# Substitutions in a nanobody designed against an SGNH hydrolase-type esterase

Target, an SGNH hydrolase-type esterase domain-containing protein from Bacillota: MKKHIVCFGDSNTHGYCARTGGRFGEEQRWTCLLQNKLGEEYLIIEEGLSGRTTCFSDPIHEGLNGLEYIYPCLMSHEPVDLLVIMLGTNDTKERFGSSAACIALGLKRLVQKAMATVDCWRGGRANILIVTPQNIHPNYARTEIAETMGAGCAQKSEKLAEEFRKIAELMGCHYLDGNKVITAEPNDIDYMHLTEQGHWQLAEALAEDIREILS

Starting binder, a nanobody (VHH) of 124 residues: EVQLLESGGGEVQPGGSLRLSCAASGFTFSRNLLSWYRQAPGKQREWVSTIRLSGSTYYAESVKGRFTISRDNAKNTLYLQMSSLRAEDTAVYYCATQLSLSIDPTKPENKDYWGQGTLVTVKP

The two are predicted to dock like this:
């Protein structure tokens, strides 16, 4: 039976390509690359939704609150061997008015709900890998995406790694700081979405971690 | 609160042996990659050994064959068995943890927590 890995995230998990406005193909986005690297013993389940937050309901864009979706997501994909969460980028939007510490509390709430979804976990043990997304580059503020993101997102994003590491430690989760494994800069169109190289680097690091976590 | 407490250091003659221990608390020990580092007077902190979740072990070339790293997840304790000690092994030895598994464990800047250190002195 394959090991089921649910990848729960936002546009950078969905594979949004800023250069084209479309979606990176199956040979380009990290979830599909991860599937190829891990092989037939694993099933990568894509749950990336552009705009998804940890716990914030967006009055402009319906359905993006991760906390509201995590239960049906996990139960629909049972049995789950690992939940990979890469969120926080959209939580930095000015309209949500949250500090990096508050975003981390939102992540904690999401993790608590995922752990409490006891029937989805293979063997009855929650197994979660928290991934801090690549920081938003300050130049995002000079691009068209700034109109929807608002001010202050880059500065908030820079604080997420330490905050999320503390949540992972507190909750007994595995952790990866995406900034330490993705050396490619964010794209030069909006400065917040992964490049093709960034997707490849993330997939390589995750494959290594997941093999060890699930071995 | 995360705590890492090294013990087992001391003075030893060349060719002697010591066993270092690092008692850990305040984090999920079994989910962390664990390493030993050392720092000789006037030198930079250098990587000595790493043990992964799988039990796979890695050693700096200067200690390979003489040092053995191990972990006991039930006791939350990391060990370093040192044998055939040499004067150049004289240093303060630190245990360190790293939650992220794929990040290079030989780089001190990738460590999340550090112990206070235990001194090992190998007499000339």
């Amino acid at each position: 039976m394959k090991k089921h890995i649910v990848c729960f995230g936002d546009s950078n998990t969905h594979g949004y390509c800023a250069r084209t406005g479309g979606r990176f193909g199956e040979e380009q986005r990290w979830t599909c690359l991860l599937q190829n690297k891990l092989g037939e013993e694993y099933l990568i389940i894509e749950e990336g939704l552009s705009g998804r937050t940890t716990c914030f309901s967006d009055p402009i864009h319906e359905g993006l609150n991760g906390l509201e979706y995590i239960y049906p997501c996990l139960m629909s994909h049972e049995p789950v061997d690992l939940l990979v969460i890469m969120l926080g980028t959209n939580d930095t939007k000015e309209r949500f008015g949250s500090s990096a510490a508050c975003i981390a509390l939102g992540l904690k709430r999401l993790v608590q709900k995922a752990m409490a979804t006891v029937d989805c976990w293979r063997g009855g043990r929650a197994n979660i890998l928290i991934v801090t997304p690549q920081n938003i580059h300050p130049n995002y503020a000079r691009t068209e995406i700034a109109e929807t993101m608002g001010a202050g997102c880059a500065q908030k994003s820079e604080k997420l790694a330490e905050e999320f590491r503390k949540i992972a430690e507190l909750m007994g989760c595995h952790y990866l700081d995406g900034n330490k494994v993705i050396t490619a800069e964010p794209n030069d169109i909006d400065y917040m979405h992964l490049t093709e190289q960034g997707h490849w680097q993330l997939a390589e690091a995750l494959a290594e971690d997941i093999r060890e976590i699930l071995s | 609160e995360v705590q890492l407490l090294e013990s087992g250091g001391g003075e030893v003659q060349p060719g002697g042996s010591l066993r270092l221990s690092c008692a850990a608390s305040g984090f999920t020990f079994s989910r962390n990659l664990l390493s030993w580092y050392r720092q000789a007077p006037g030198k930079q902190r250098e990587w000595v050994s790493t043990i992964r979740l799988s039990g796979s072990t890695y050693y700096a070339e200067s200690v390979k064959g003489r040092f053995t790293i191990s972990r006991d997840n039930a006791k939350n304790t990391l060990y370093l068995q040192m044998s055939s000690l040499r004067a150049e092994d004289t240093a303060v030895y630190y245990c360190a943890t790293q939650l992220s598994l794929s990040i290079d464990p030989t780089k001190p800047e990738n460590k999340d927590y550090w112990g206070q250190g235990t001194l090992v002195t190998v007499k000339p």

The site on the target comprised a strand running from His174 to Asp177 and the helices and loops around it. The helical residues were Arg165, Ala168 and Glu169 before the strand, Lys180 and Val181 after it, and Ala205, Glu208, Asp209, Glu212 and Ile213 near the C-terminus. Gly172, Cys173 and Ser215 lay in loops. Numbering is sequential along each chain and does not follow an antibody scheme.

All structures and effects on binding were computational predictions, and none was measured. Each variant was built on the best design so far, called the reference, and compared with it. The first reference was the starting nanobody, which could not be placed on the target with confidence.

## Ile103→Val

The Ile103→Val variant was predicted to associate with the target far more readily than the reference. The nanobody now adopted a defined pose, in which Val103, in CDR3, packed against target Lys180.

Valine keeps the branched, nonpolar character of isoleucine with one carbon fewer, and such a side chain can lie against the aliphatic stem of a lysine. Because the starting complex was uncertain, there were no earlier contacts to compare, and the reason for so large an effect remained unclear. Val103 was carried forward.

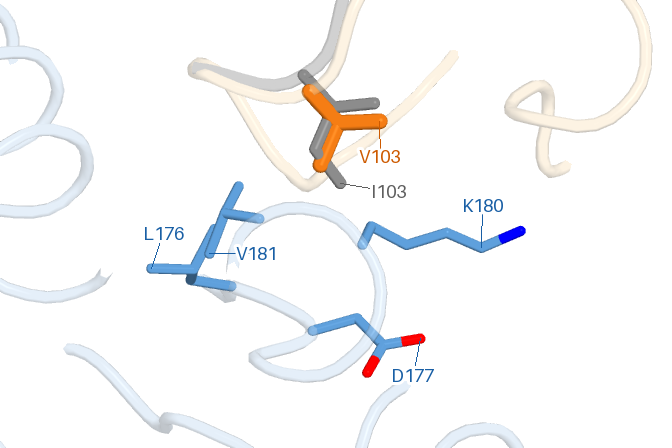
The Ile103→Val substitution, with the old side chain in gray, the new one in orange, and target Leu176, Asp177, Lys180 and Val181 in blue. Throughout, dashed lines are the polar contacts of just the one model drawn; a bond that most other predictions lack is treated as absent in the text.

## Asp112→Ser

What Asp112→Ser did to predicted binding was weaken it severely. In the reference, Asp112 of CDR3 lay against target Arg165 and formed a salt bridge with it. With serine in its place, no reliable arrangement of the complex emerged.

Serine is shorter than aspartate and uncharged, so it cannot offer the arginine an opposite charge. The result suggested that this ion pair helped to anchor the loop. Asp112 was retained.

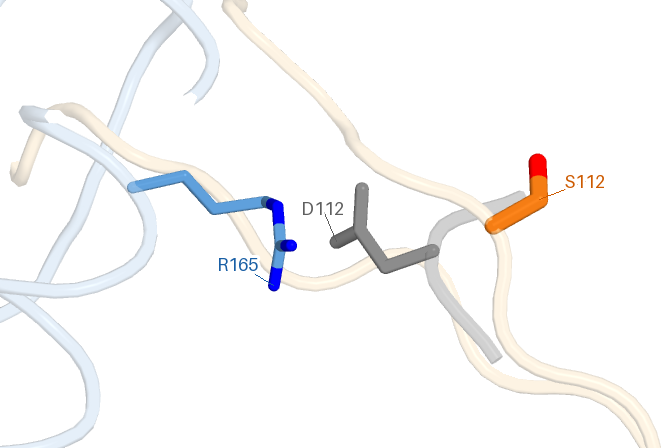
Asp112→Ser beside target Arg165, with the variant laid onto the pose of the earlier design.

## Arg31→Asn

In the predictions, Arg31→Asn seemed to help binding. Arg31, in CDR1, had hydrogen-bonded to the backbone of target Gly172 and rested against Gly172 and His174. Asn31 preserved the hydrogen bond and the His174 contact but no longer packed against Gly172. Elsewhere, binder Tyr113 came into contact with target Glu169, while binder Leu99 lost its contact with that residue.

A compact amide can donate a hydrogen bond to a backbone carbonyl without the cost of ordering a long, flexible side chain, which may explain the gain. The variant became the reference.

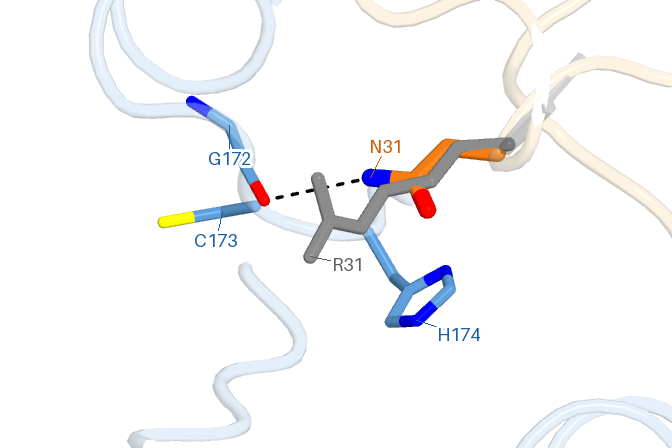
Arg31→Asn with target Gly172, Cys173 and His174.

## Asn31→Thr

For modelled binding to the target, Asn31→Thr was very harmful. Thr31 still touched target His174, but the hydrogen bond to the Gly172 backbone disappeared. CDR3 was also affected: Ser100 lost its contact with target Leu176 and its hydrogen bond to the Asp177 backbone, and Ser102 parted from target Glu208. Binder Leu99 gained a contact with target Ala168.

Both arginine and asparagine had reached Gly172, whereas the threonine hydroxyl, which sits closer to the main chain, probably could not. Asn31 was kept.

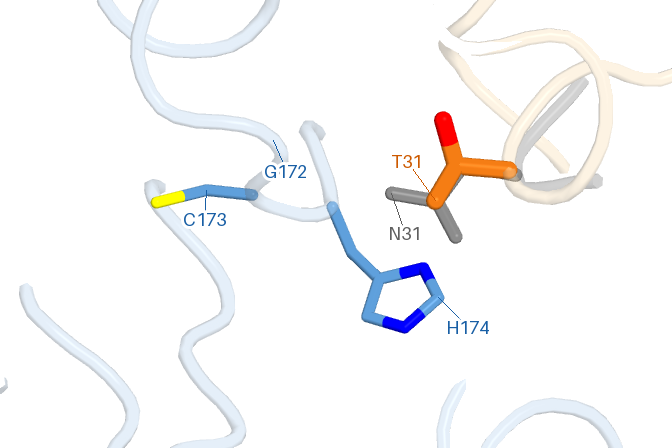
Asn31→Thr with target Gly172, Cys173 and His174.

## Leu53→Tyr

The Leu53→Tyr variant was computed to associate about as readily as the reference. Leu53, in CDR2, packed against target Glu212 and hydrogen-bonded to it through its own backbone. Tyr53 maintained these interactions and extended to target His174 and Ile213. In addition, binder Ser54 gained packing and a side-chain hydrogen bond with Glu212, and binder Thr28 bonded to the backbone of target Glu169.

The added contacts brought no clear benefit, perhaps because accommodating the larger, partly polar side chain cost as much as it returned. Leu53 stayed in place.

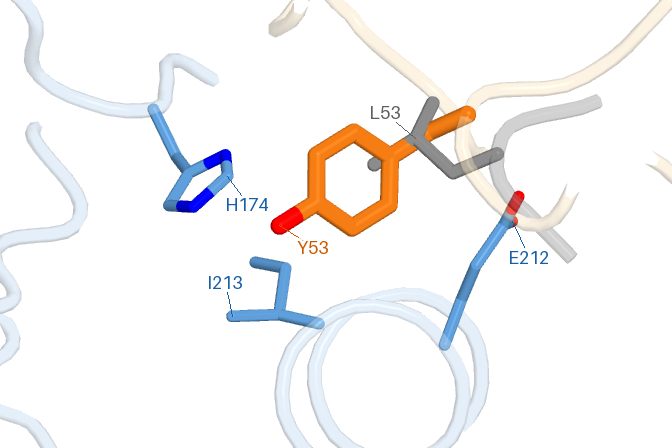
Leu53→Tyr with target His174, Glu212 and Ile213.

## Val103→Thr

The effect of Val103→Thr on predicted binding was to weaken it. Thr103 lay against target Lys180 as valine had, but its CDR3 neighbours changed partners. Ser100 lost its contact with target Leu176 and its hydrogen bond to the Asp177 backbone, and Ser102 left target Ala205. New contacts from binder Leu99 to target Ala168 and from binder Leu101 to target Ile213 did not compensate.

Threonine has nearly the shape of valine, with a hydroxyl replacing a methyl group, so the added polarity was the likely cause. The reference kept Val103.

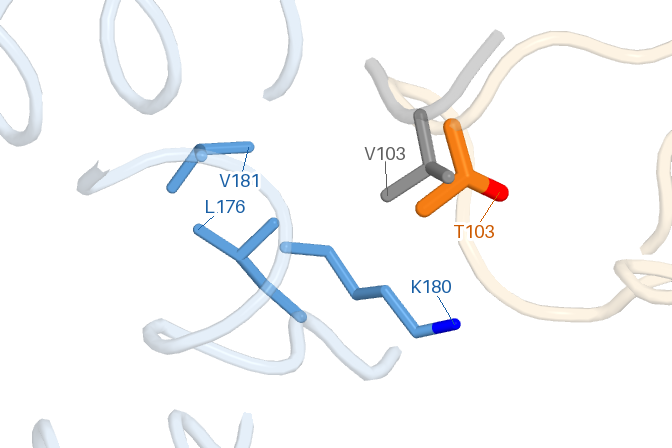
Val103→Thr with target Leu176, Lys180 and Val181.

## Asn32→His and Ser54→Lys

Taken together, Asn32→His and Ser54→Lys seemed to help modelled binding. Asn32, in CDR1, had made no consistent contact with the target, whereas His32 packed against target Glu169 and hydrogen-bonded to it. In CDR2, the backbone hydrogen bond from Ser54 to target Glu212 gave way to packing between Lys54 and the same glutamate.

Both changes were chemically suited to an acidic surface, since histidine offers a hydrogen-bond donor with longer reach and lysine adds positive charge. Neither was tested alone, so the gain could not be assigned to one of them. Both were carried forward.

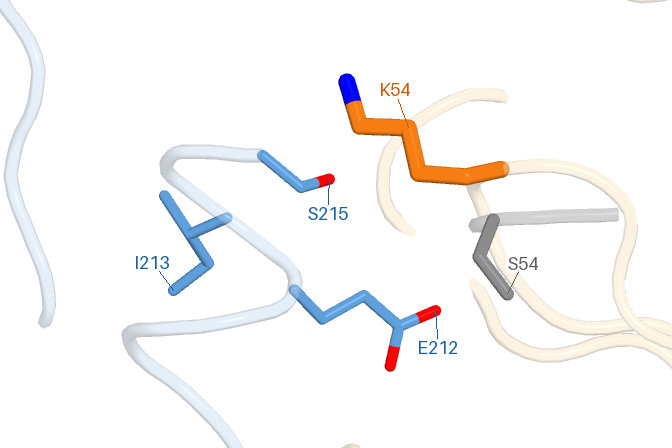
Ser54→Lys with target Glu212, Ile213 and Ser215.

## Lys111→Phe

For predicted binding to the target, Lys111→Phe was harmful. Neither residue at this CDR3 position engaged the target persistently, and the differences appeared elsewhere. Binder Arg52 lost its salt bridge with target Glu208, while binder Ser100 and Ser102 separated from target Leu176 and Ala205, respectively. Binder Leu99 picked up target Ala168 and Glu169, and Ser100 met target Tyr175.

Replacing a charged side chain with an aromatic ring may have altered how the loop sat, although no direct contact explained the result. Lys111 was retained.

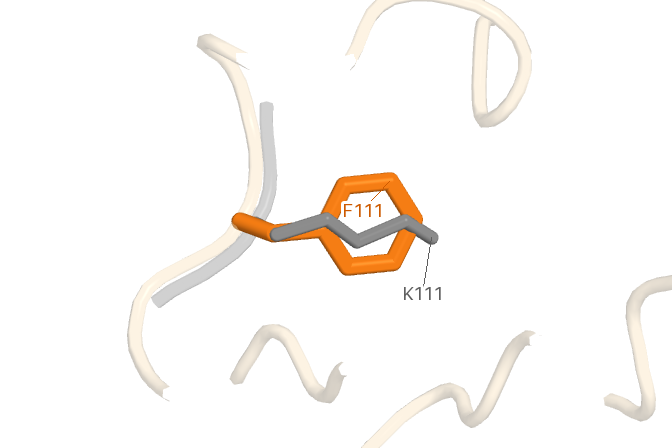
Lys111→Phe, with no target residue close enough to be drawn.

## Leu101→Tyr and Tyr113→Trp

The variant carrying Leu101→Tyr and Tyr113→Trp was predicted to associate far less readily than the reference. Both positions lie in CDR3. Leu101 had rested on target Ile213, and Tyr101 spread across target His174, Asp209, Glu212 and Ile213, with a hydrogen bond to His174. Tyr113 had packed against and hydrogen-bonded to target Arg165 and Glu169, but Trp113 only grazed Arg165. Binder Asn31 also lost contact with His174, while hydrogen bonds appeared from the binder Lys54 backbone to Glu212 and from binder Ser100 to the target Tyr175 backbone.

Tryptophan lacks the tyrosine hydroxyl, which can both donate and accept hydrogen bonds, and the larger ring at position 101 may have crowded the interface. Either substitution could have caused the decline, and neither was kept.

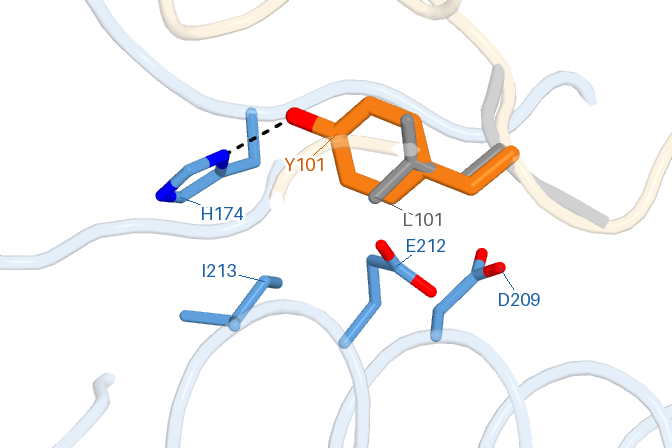
Leu101→Tyr with target His174, Asp209, Glu212 and Ile213.

## Tyr58→Glu

What Tyr58→Glu did to computed binding was strengthen it. This CDR2 position had no stable contact with the target before or after the substitution, and no interactions were gained or lost elsewhere.

The contacts therefore did not explain the improvement. Exchanging a bulky aromatic group for a smaller polar one may have acted indirectly, through the nanobody itself. Glu58 became part of the reference.

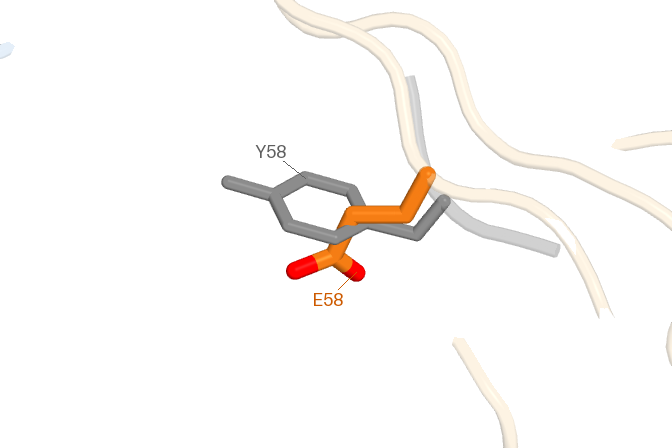
Tyr58→Glu, with no target residue near enough to appear.

## Val103→Leu

In the models, Val103→Leu seemed neutral for binding. Leu103 preserved the packing against target Lys180. Binder Lys54 gained a hydrogen bond to the backbone of target Ile213, while binder Ser100, Leu101 and Ser102 lost contact with target Leu176, Glu212 and Ala205, respectively.

Together with the threonine result, this suggested a preference for a nonpolar side chain. Leucine is the same size as the original isoleucine, so bulk alone could not account for the poor starting design, and the position of the branch may have mattered. Val103 remained in the reference.

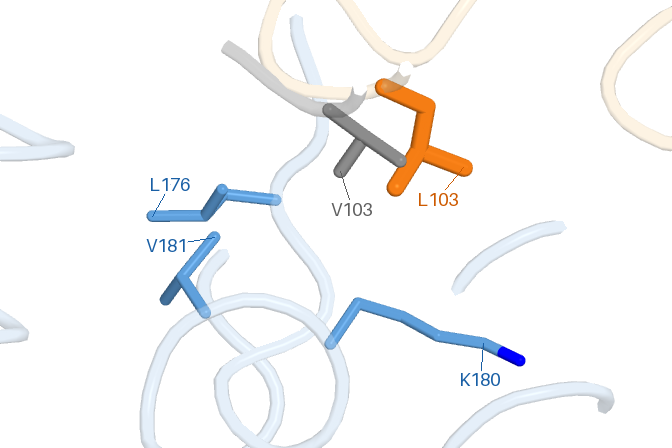
Val103→Leu with target Leu176, Lys180 and Val181.

## Leu101→Phe

For binding to the target, Leu101→Phe was predicted to be harmful. In the reference, Leu101 lay against target Glu212 and Ile213. Phe101 held these contacts and also reached target Asp209. However, binder Arg52 lost its salt bridge with Glu212, which gained a hydrogen bond from the backbone of binder Lys54.

The rigid ring may have disturbed the charged residues around it, trading a useful ion pair for a weak contact with an aspartate. Leu101 was retained.

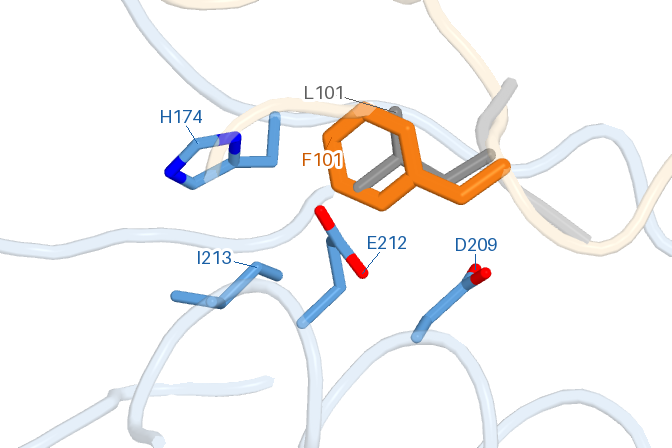
Leu101→Phe with target His174, Asp209, Glu212 and Ile213.

## Tyr113→His

The Tyr113→His variant was modelled as associating less readily than the reference. His113 still packed against target Glu169 and hydrogen-bonded to it, but it lacked the hydrogen bond that tyrosine had made to target Arg165. Hydrogen bonds to Glu169 from binder His32 and the Thr28 backbone also disappeared, as did the contact between binder Ser100 and target Leu176.

Histidine was probably too short to span the arginine and the glutamate. Tryptophan had likewise failed to bridge them, which pointed to the reach and hydroxyl of tyrosine as the useful features. Tyr113 was kept.

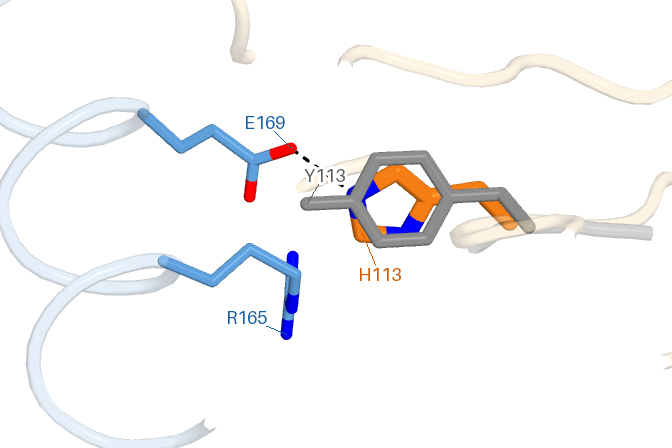
Tyr113→His with target Arg165 and Glu169.

## Leu101→Asp

The computed effect of Leu101→Asp was to weaken binding. Asp101 gave up the nonpolar contact with target Ile213 and stayed against target Glu212, bringing negative charges close together. Binder Arg52 lost its packing and salt bridge with Glu212, although binder Lys54 gained packing and a backbone hydrogen bond there.

Charge repulsion and the loss of hydrophobic contact were both plausible causes. As with phenylalanine, replacing Leu101 coincided with a break between Arg52 and Glu212, suggesting that leucine suited that pairing. The reference was unchanged.

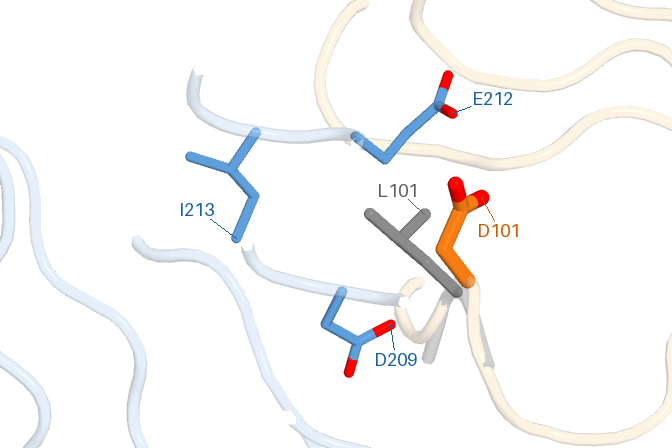
Leu101→Asp with target Asp209, Glu212 and Ile213.

## Glu58→Asn

Glu58→Asn appeared to leave predicted binding about where it was. Like glutamate, asparagine at this CDR2 position formed no lasting contact with the target.

Because a neutral amide served about as well as the acid, the earlier gain probably owed more to removing tyrosine than to adding negative charge. Glu58 was retained.

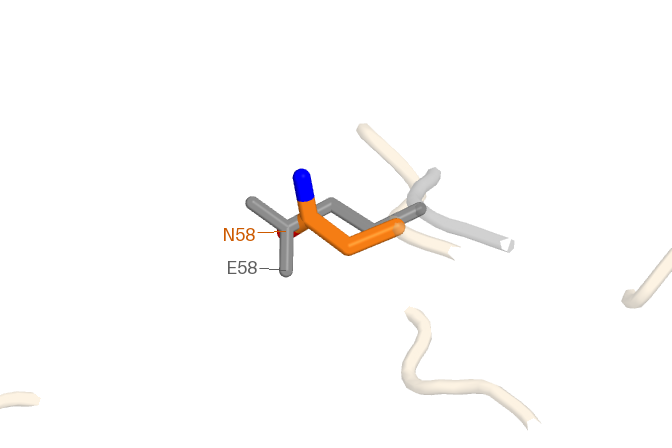
Glu58→Asn, with no target residue close enough to be shown.

## The final design and the preferences of the site

The best design overall combined Arg31→Asn, Asn32→His, Ser54→Lys, Tyr58→Glu and Ile103→Val. It was predicted to bind far better than the starting nanobody, and its interface was modelled with confidence.

Final sequence: EVQLLESGGGEVQPGGSLRLSCAASGFTFSNHLLSWYRQAPGKQREWVSTIRLKGSTEYAESVKGRFTISRDNAKNTLYLQMSSLRAEDTAVYYCATQLSLSVDPTKPENKDYWGQGTLVTVKP

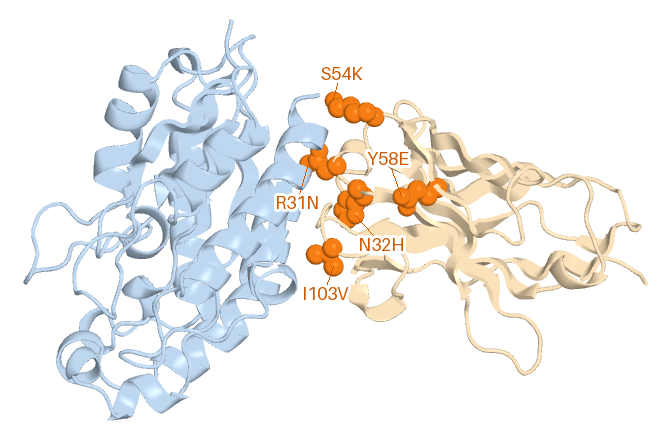
The whole final complex, with the target in pale blue, the binder in pale orange, and the side chains that differ from the start as orange spheres.

All three CDRs contributed to the interface. In CDR1, Phe27, Thr28 and His32 gathered around target Glu169, and Asn31 engaged target Gly172 and His174. In CDR2, Arg52 formed salt bridges with target Glu208 and Glu212, and Leu53 also held Glu212. In CDR3, Leu99 and Ser100 lay along the target strand at Tyr175 and Leu176, while Leu101 and Ser102 met the target's C-terminal helix, where Ser102 hydrogen-bonded to Asp209. Further along the loop, Val103 and Asn110 engaged target Lys180, Asp112 paired with target Arg165, and Tyr113 linked Arg165 to Glu169.

The predictions favored a binder that met the charged groups of this site with complementary partners of suitable reach: an aspartate at position 112, a tyrosine at 113, and His32 and Lys54, which were supported only as a pair. They also favored a donor at binder position 31 able to reach the target backbone, with asparagine the best of those tried. Aliphatic side chains were preferred in the middle of CDR3, namely leucine at 101 and valine or leucine at 103. Away from direct contact, glutamate or asparagine suited position 58, and lysine suited 111.

The predictions disfavored serine at 112, threonine at 31, histidine at 113, isoleucine or threonine at 103, an aromatic or acidic residue at 101, and phenylalanine at 111. Larger side chains that touched more of the target brought no predicted advantage, and preserving the salt bridges and well-placed hydrogen bonds appeared to matter more.